Fitting a minibinder to a TetR/AcrR family regulator

A protein surface that mixes oily and charged groups sets a binder two tasks: cover the hydrocarbon closely, and leave each nearby charge with either a partner or access to water. Here that surface belongs to a TetR/AcrR family transcriptional regulator C-terminal domain-containing protein from Phascolarctobacterium faecium. Its helices present phenylalanine, leucine and methionine alongside arginine and lysine. All structures and binding outcomes below are computed, not measured.

Target sequence: MSQRFFKSNARILAMLLGQNGDPRFVHKMKNHIRKVLIQNLQLTTQQITPQLQLLIEFIINGHLQVLVYCYEHDSPLSPLDFWLKLRSFIDQPALLAAMTAKSDKSP

Starting binder, 91 residues: SEEEDEDLTEEEREKRRKRLFKMAFNILLDEEDEDADEEERALREKYKARIEALSKKYGVSREEVAELLIANDGDLDKMEKAVEREAAKRA

Predicted complex (target, then binder):
């Protein structure tokens, strides 16, 4: 499921995430997004450190809230544009490598 | 047409759109809603079958067809016309 699908329905997402939302559905949605993100990064279960798990949660929750914020405030900067600027500022391959479990090391 | 929306409040229209979005999400992921009753499960299967059929007939992705379902408030005839227009733009 693409970012365009979520962008096209940002108003509905804002309602689902808000006070009169549907937290059980939101939980299901986040689980799917997490699965897709891990698959796209080509990560195995053994490679996902607790640190990387926290980064993944940060990205998912931050991205959804930025999308809702941009919709609610008629932001001239799209969530995608913001993400692309953030990526250019952060060396993602080096960050991912630092948080990914390395091949076997003797204790 | 516009007659179906004339009898609904804005709140009722928003509730319907929210329900359609959740249903479309589950259809695209081939997942079920554990809390759905028989009527909702039947409607889900009807929309799933129509999304698949229109996607094949017009060569528009399942995701795009589902977006048009939501945009047309679940009206299958309006959805098909919108899918046809989308396909014609790409021809």
């Amino acid at each position: 499921m693409s970012q365009r699908f979520f962008k096209s329905n940002a108003r509905i997402l804002a309602m689902l995430l808000g006070q009169n939302g549907d937290p059980r559905f939101v939980h299901k949605m986040k689980n799917h997004i997490r699965k897709v993100l891990i698959q796209n990064l080509q990560l195995t279960t053994q490679q996902i450190t607790p640190q990387l798990q926290l980064l993944i949660e940060f990205i998912i929750n931050g991205h959804l809230q930025v999308l809702v914020y941009c919709y609610e405030h008629d932001s001239p900067l799209s969530p995608l544009d913001f993400w692309l600027k953030l990526r250019s500022f952060i060396d993602q391959p080096a960050l991912l490598a630092a948080m990914t479990a390395k091949s076997d090391k003797s204790p | 047409s516009e007659e179906e929306d004339e009898d609904l409040t804005e709140e009722e229209r928003e509730k319907r759109r929210k329900r359609l979005f959740k249903m479309a999400f589950n259809i695209l992921l081939d997942e079920e809603d554990e809390d759905a009753d028989e009527e909702e499960r039947a409607l889900r299967e009807k929309y799933k079958a129509r999304i698949e059929a229109l996607s094949k007939k017009y060569g528009v992705s399942r995701e795009e067809v589902a977006e048009l379902l939501i945009a047309n408030d679940g009206d299958l005839d309006k959805m098909e016309k919108a899918v046809e227009r989308e396909a014609a733009k790409r021809a």

The binder lays its first helix across the site, with additional contacts from the following loop and the third helix. Each variant is made from, and compared with, the parent sequence, meaning the best design up to that point.

With arginine in place of the binder's Phe25, the first variant ranks far worse. The original ring lies among the target's Met1, Phe6, Phe25, Met29 and His32, and without it no reliable complex is predicted. Burying a charge in such oily surroundings is probably costly.

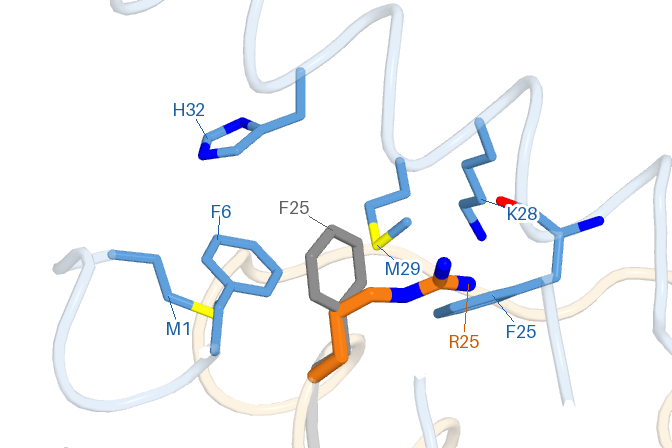
Arginine in place of binder Phe25, overlaid on the parent's pose near target Phe6, Phe25 and Met29, with the old side chain gray, the new one orange and target residues blue. Throughout, dashed lines are the polar contacts of just the one model drawn; the text goes by what most predictions agree on, which may be fewer bonds.

The next variant has glutamine in place of Glu14, tryptophan in place of Lys18 and isoleucine in place of Glu67. Computed binding goes down. The new side chains all touch the target, but salt bridges to its Arg11 and Arg4 disappear, as does a hydrogen bond to its Asn20 backbone. No single mutation can be blamed.

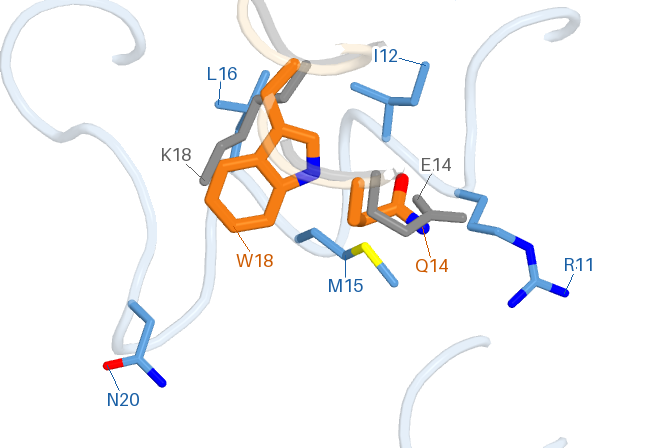
Tryptophan in place of binder Lys18 and glutamine in place of Glu14, near target Arg11, Met15, Leu16 and Asn20.

Serine in place of the binder's Glu67 ranks better and enters the parent sequence. Glutamate formed a salt bridge with target Arg4 and leaned against target Phe5, whereas serine only grazes the target's Phe5, Ser8 and Asn9. A small, neutral side chain may fit beside the aromatic ring more comfortably than a carboxylate does.

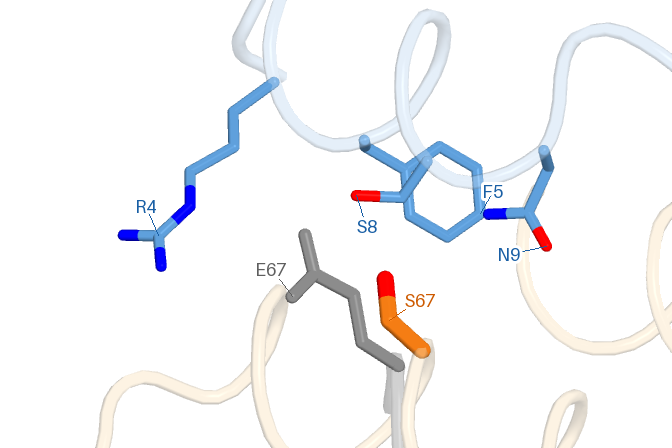
Serine in place of binder Glu67, with target Arg4, Phe5, Ser8 and Asn9.

Serine in place of the binder's Glu63 leaves computed binding about level, and the parent stands. The glutamate's hydrogen bonds to target Met1 and Ser2 give way to glancing contacts. Bonds to an exposed chain end may be worth little, since water can satisfy the same groups.

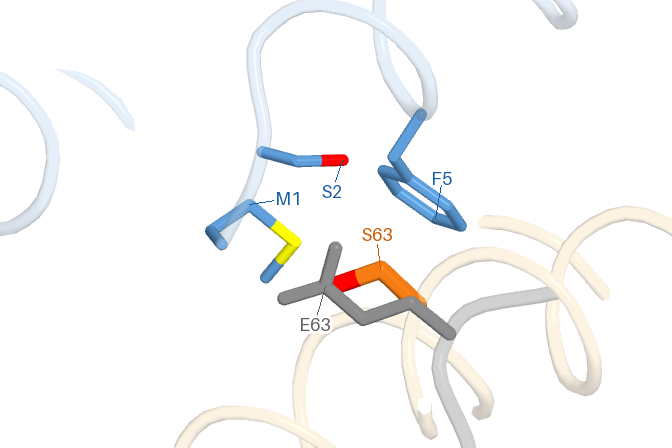
Serine in place of binder Glu63, with target Met1, Ser2 and Phe5.

With serine in place of the binder's Ala66, the ranking is essentially unchanged, so alanine stays. Either residue just brushes target Phe5, and the added hydroxyl finds no partner on the target.

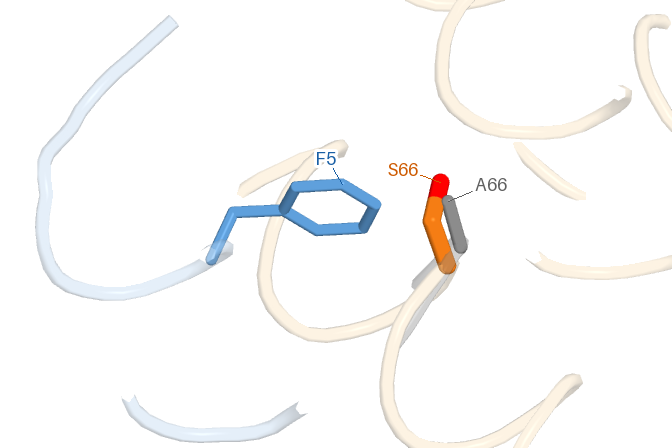
Serine in place of binder Ala66, beside target Phe5.

Isoleucine in place of the binder's Phe25 sends computed binding down. It touches the target's Phe5 and Phe25 but loses Met1, Phe6, Met29 and His32. Being hydrophobic seems insufficient here, as a short, branched side chain cannot span what the ring did.

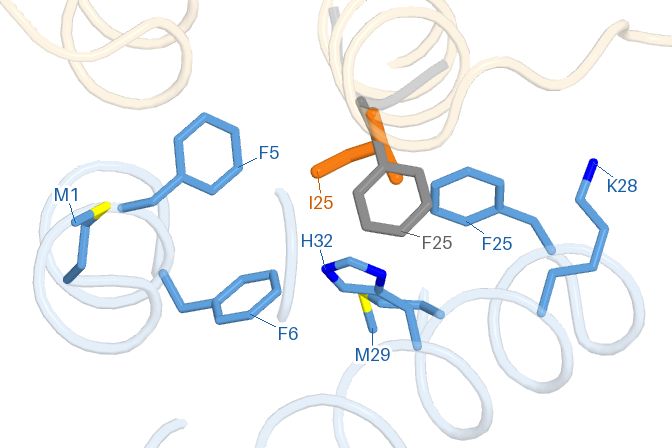
Isoleucine in place of binder Phe25, among target Phe5, Phe6, Phe25, Met29 and His32.

Another variant combines lysine in place of Glu14, arginine in place of both Phe21 and Phe25, and methionine in place of Glu64. It ranks far worse, and its placement on the target is uncertain. In the parent, binder Phe21 nestles among target Phe5, Phe6, Asn9, Ile12, Leu16 and Phe25, while binder Glu64 pairs with target Arg4. Arginine at binder position 25 was damaging alone, so this result says little about the other mutations.

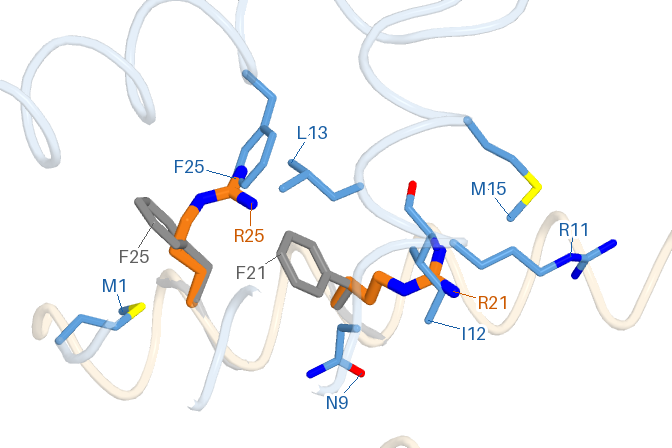
Arginines in place of binder Phe21 and Phe25, overlaid on the parent's pose near target Ile12, Leu13 and Phe25.

Computed binding goes down with aspartate in place of the binder's Leu28. Leucine covered target Met1 and Phe5, while aspartate reaches only Met1. The likely cost is trading hydrocarbon for a short, charged group next to a nonpolar patch.

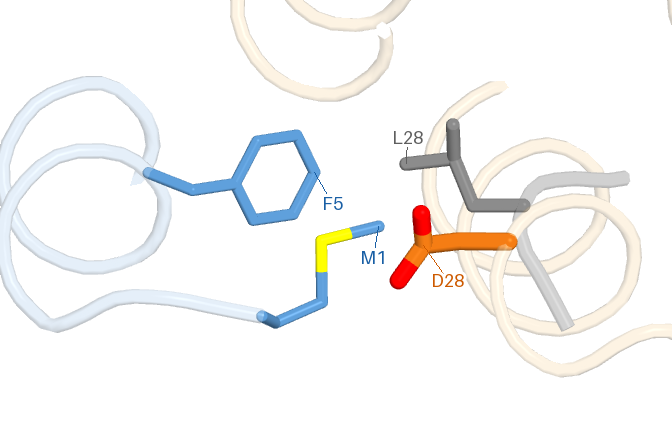
Aspartate in place of binder Leu28, with target Met1 and Phe5.

Arginine in place of Phe21, methionine in place of both Lys22 and Ala24, and phenylalanine in place of Glu63 together rank far worse. No dependable binding arrangement emerges. The variant gives up the ring at binder position 21 and the lysine that pairs with target Asp22. Charging the ring's hydrophobic pocket is a plausible cause, though it is not isolated.

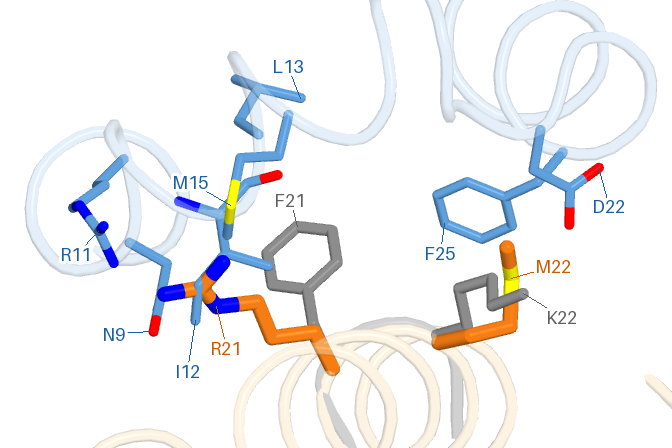
Arginine in place of binder Phe21 and methionine in place of Lys22, overlaid on the parent's pose near target Ile12, Asp22 and Phe25.

With aspartate in place of Lys18, tyrosine in place of Lys22, and asparagine in place of both Leu29 and Glu63, computed binding goes down sharply. The complex cannot be modelled with confidence. Both binder lysines had rested their hydrocarbon stems against target Leu16, and binder Leu29 had touched target Met1 and His32. Disturbing so much around the central rings may be more than the interface tolerates.

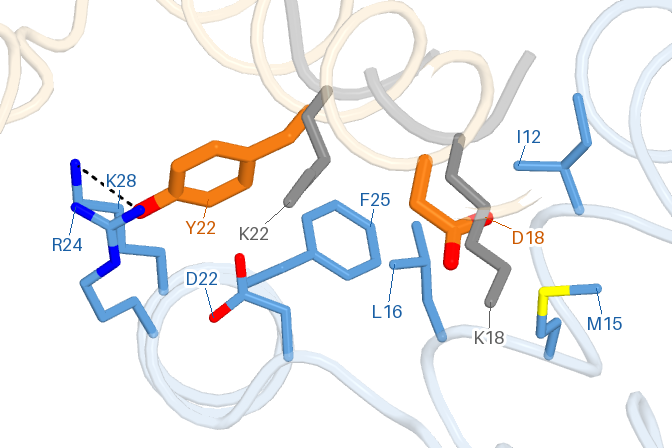
Tyrosine in place of binder Lys22 and aspartate in place of Lys18, near target Met15, Leu16, Asp22 and Phe25.

Lysine in place of Glu14, serine in place of Leu29 and glutamine in place of Arg90 rank better as a set, and all three join the parent sequence. Binder Lys14 still touches target Met15, and binder Ser29 keeps target His32 while letting go of Met1. Binder position 90 has no lasting contact either way, and binder Glu63 loses its hydrogen bonds to the target's chain end. These contacts do not explain the gain.

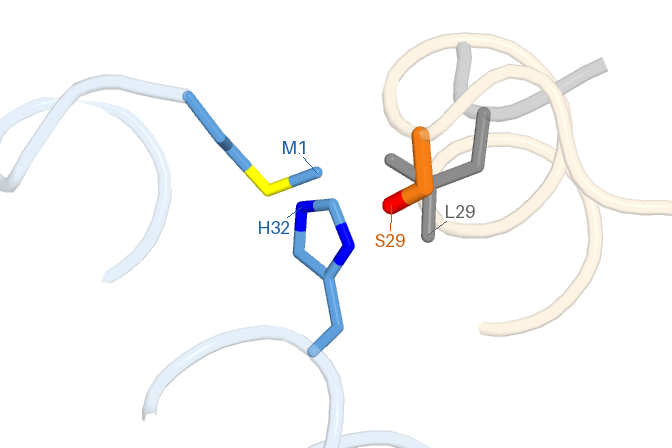
Serine in place of binder Leu29, with target Met1 and His32.

The variant with leucine in place of Phe25, lysine in place of Glu32 and alanine in place of Ser67 ranks far worse. Its position on the target is unresolved. Besides losing the ring, it removes the hydroxyl with which binder Ser67 now bonds to target Asn9. It also puts a positive charge where the binder's backbone meets target Lys28. Any of these could contribute.

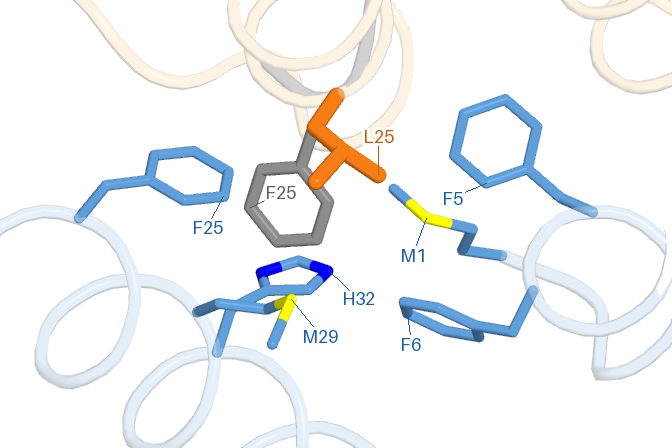
Leucine in place of binder Phe25, overlaid on the parent's pose near target Phe6, Phe25, Met29 and His32.

Tyrosine in place of Arg17, phenylalanine in place of Lys18 and valine in place of Phe25 bring computed binding far down. The new rings lie against target Ile12, but valine falls short of the target's Phe6, Met29 and His32. Binder Phe21 also loses target Phe6. Extra aromatic surface at the edge apparently fails to make up for a thinner center.

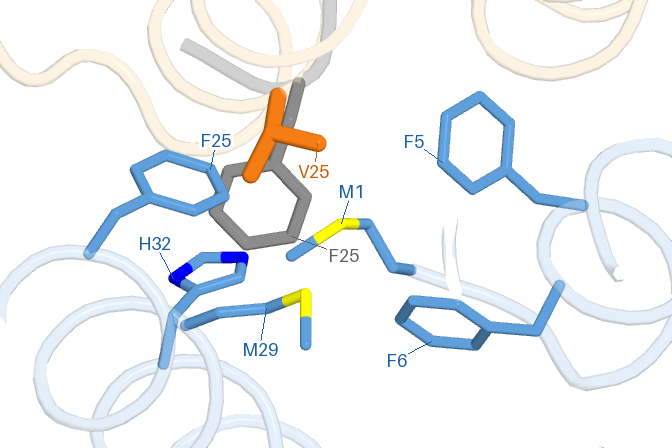
Valine in place of binder Phe25, among target Met1, Phe5, Phe6, Phe25 and Met29.

Glutamine in place of the binder's Lys22 ranks worse. It preserves the contacts with target Leu16 and Phe25, but the salt bridge to target Asp22 becomes a hydrogen bond from a neutral amide. This fairly clean comparison suggests that the positive charge itself matters.

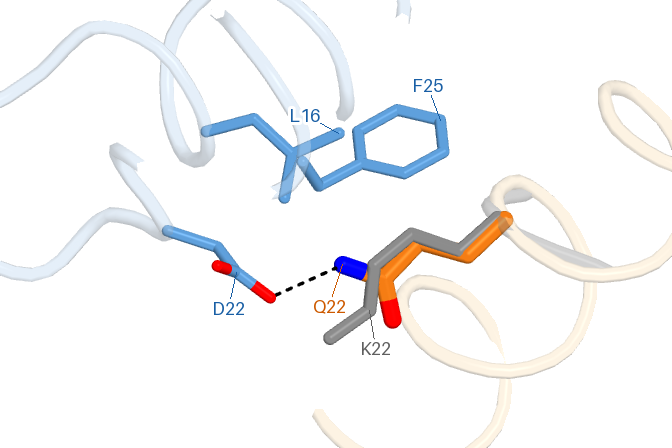
Glutamine in place of binder Lys22, with target Leu16, Asp22 and Phe25.

With leucine in place of the binder's Lys14, computed binding goes down. Both side chains touch target Met15, so the contacts offer no clear reason. Lysine may simply suit a position at the interface's watery edge.

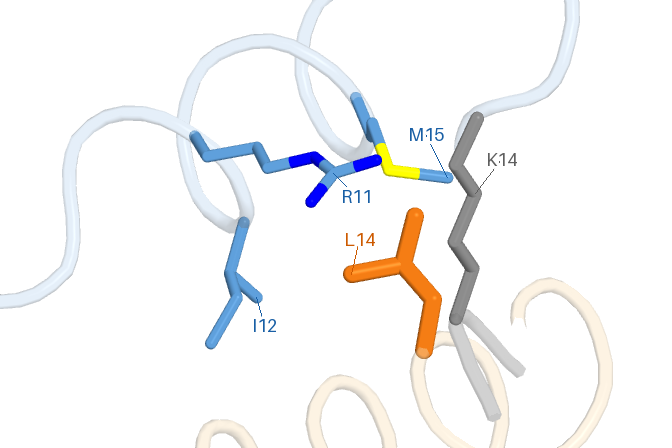
Leucine in place of binder Lys14, with target Arg11, Ile12 and Met15.

Phenylalanine in place of Lys22, with leucine in place of both Ala24 and Phe25, ranks far worse. The binder settles in a different position, with its new Phe22 against target Lys28 and Met29. The salt bridge to target Asp22 is gone, and the binder's Lys14, Arg17 and Lys18 lose their hold on target Ile12 and Met15. Reshaping the middle of a helix can evidently dislodge contacts several turns away.

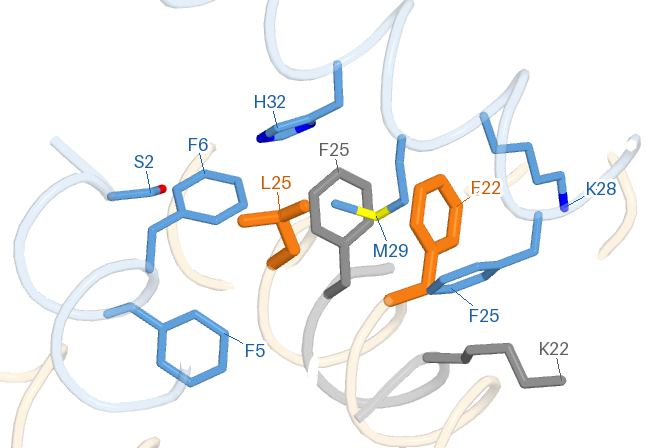
Leucine in place of binder Phe25 and phenylalanine in place of Lys22, near target Phe6, Phe25, Lys28 and Met29.

Next come lysine in place of Arg17, methionine in place of Lys18, tyrosine in place of Met23 and asparagine in place of Asp75. Computed binding goes up, and the parent sequence takes all four. Binder Lys17 keeps target Ile12 without arginine's close approach to the positive target Arg11. Binder Met18 covers target Met15 and Leu16, giving up the bond to the Asn20 backbone, and binder Glu31 gains a salt bridge to target Lys35. The other two mutations make no consistent target contact. Less repulsion and a better hydrophobic match may both help, but neither is tested alone.

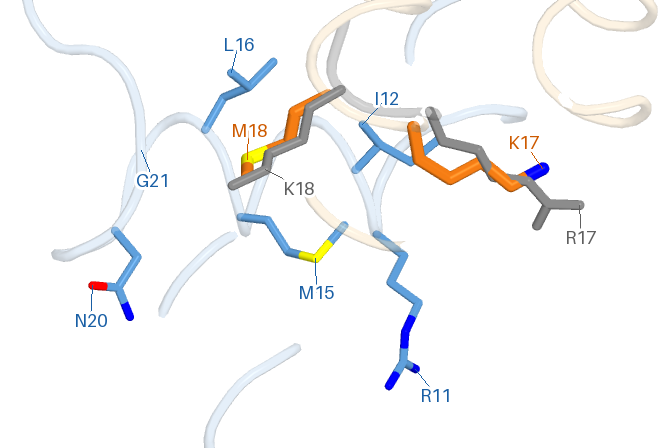
Methionine in place of binder Lys18 and lysine in place of Arg17, near target Arg11, Ile12, Met15 and Leu16.

Glutamine in place of Asn26, tryptophan in place of Asp35 and leucine in place of Ile70 together rank worse. Binder Gln26 stays clear of the target, and binder Leu70 adds Asn9 to its Phe5 contact there. Tryptophan lies against target Arg24, where aspartate had made a salt bridge, and the pairing of binder Glu31 with target Lys35 also goes. Losing these charge pairs may outweigh the added packing.

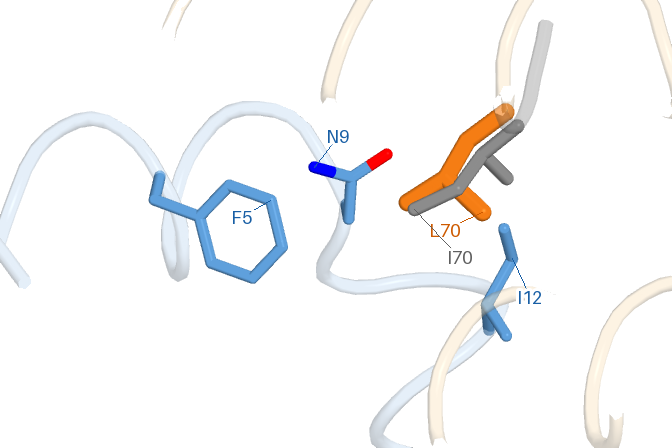
Leucine in place of binder Ile70, with target Phe5, Asn9 and Ile12.

Asparagine in place of the binder's Phe25 makes computed binding go down. Of the ring's target neighbors, only Phe25 remains in contact. A small amide presumably leaves the hydrophobic surface poorly covered.

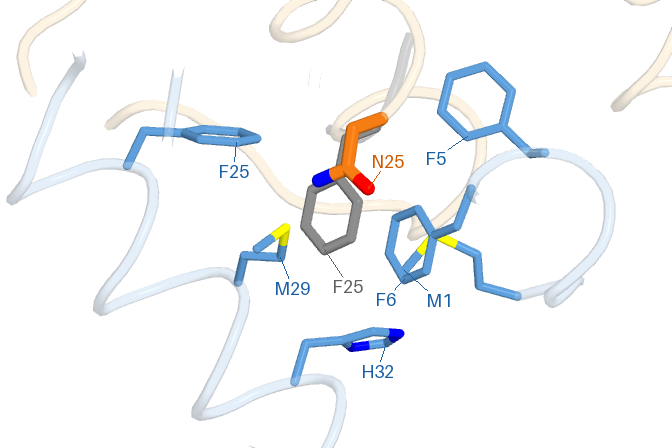
Asparagine in place of binder Phe25, among target Met1, Phe6, Phe25, Met29 and His32.

The best design is therefore the parent sequence carrying Lys14, Lys17, Met18, Tyr23, Ser29, Ser67, Asn75 and Gln90. It ranks far better than the starting binder, and its interface is predicted with confidence.

Final binder: SEEEDEDLTEEERKKRKMRLFKYAFNILSDEEDEDADEEERALREKYKARIEALSKKYGVSREEVASLLIANDGNLDKMEKAVEREAAKQA

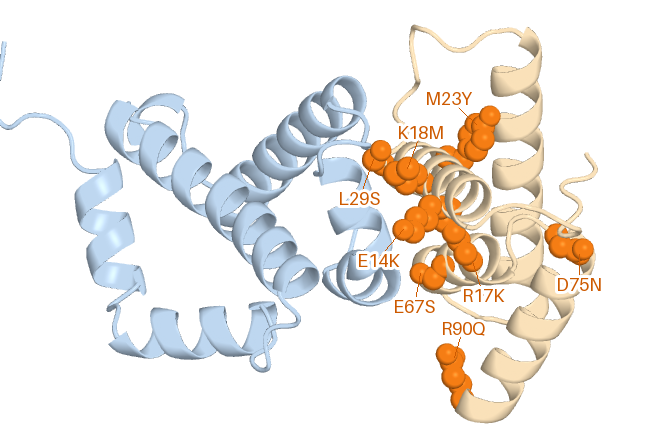
The whole final complex, with the target pale blue, the binder pale orange and side chains that differ from the start as orange spheres.

For this target, the predictions favor two aromatic anchors on the binder's first helix. Phe25 has the strongest support, since every variant that replaces it ranks worse, whether the substitute is charged, polar or aliphatic. Phe21 fills the neighboring pocket by target Phe6, Ile12 and Leu16, though it was only changed alongside other residues. Beside them, the predictions favor a hydrophobic binder residue at 28 to cover target Phe5, and lysine at 22 to lie along target Leu16 and pair with Asp22.

Around this core, small, polar serine is preferred at binder position 67, near target Asn9, and lysine beats leucine at 14. Binder Lys17 and Met18 by the target's Ile12 and Met15, and acidic loop residues facing its Arg24 and Lys35, are supported only by combined mutations. Binder positions 63 and 66 accept serine with little effect. The changes to avoid are shrinking or charging the central rings, placing an acid at 28, and removing the positive charge that meets target Asp22.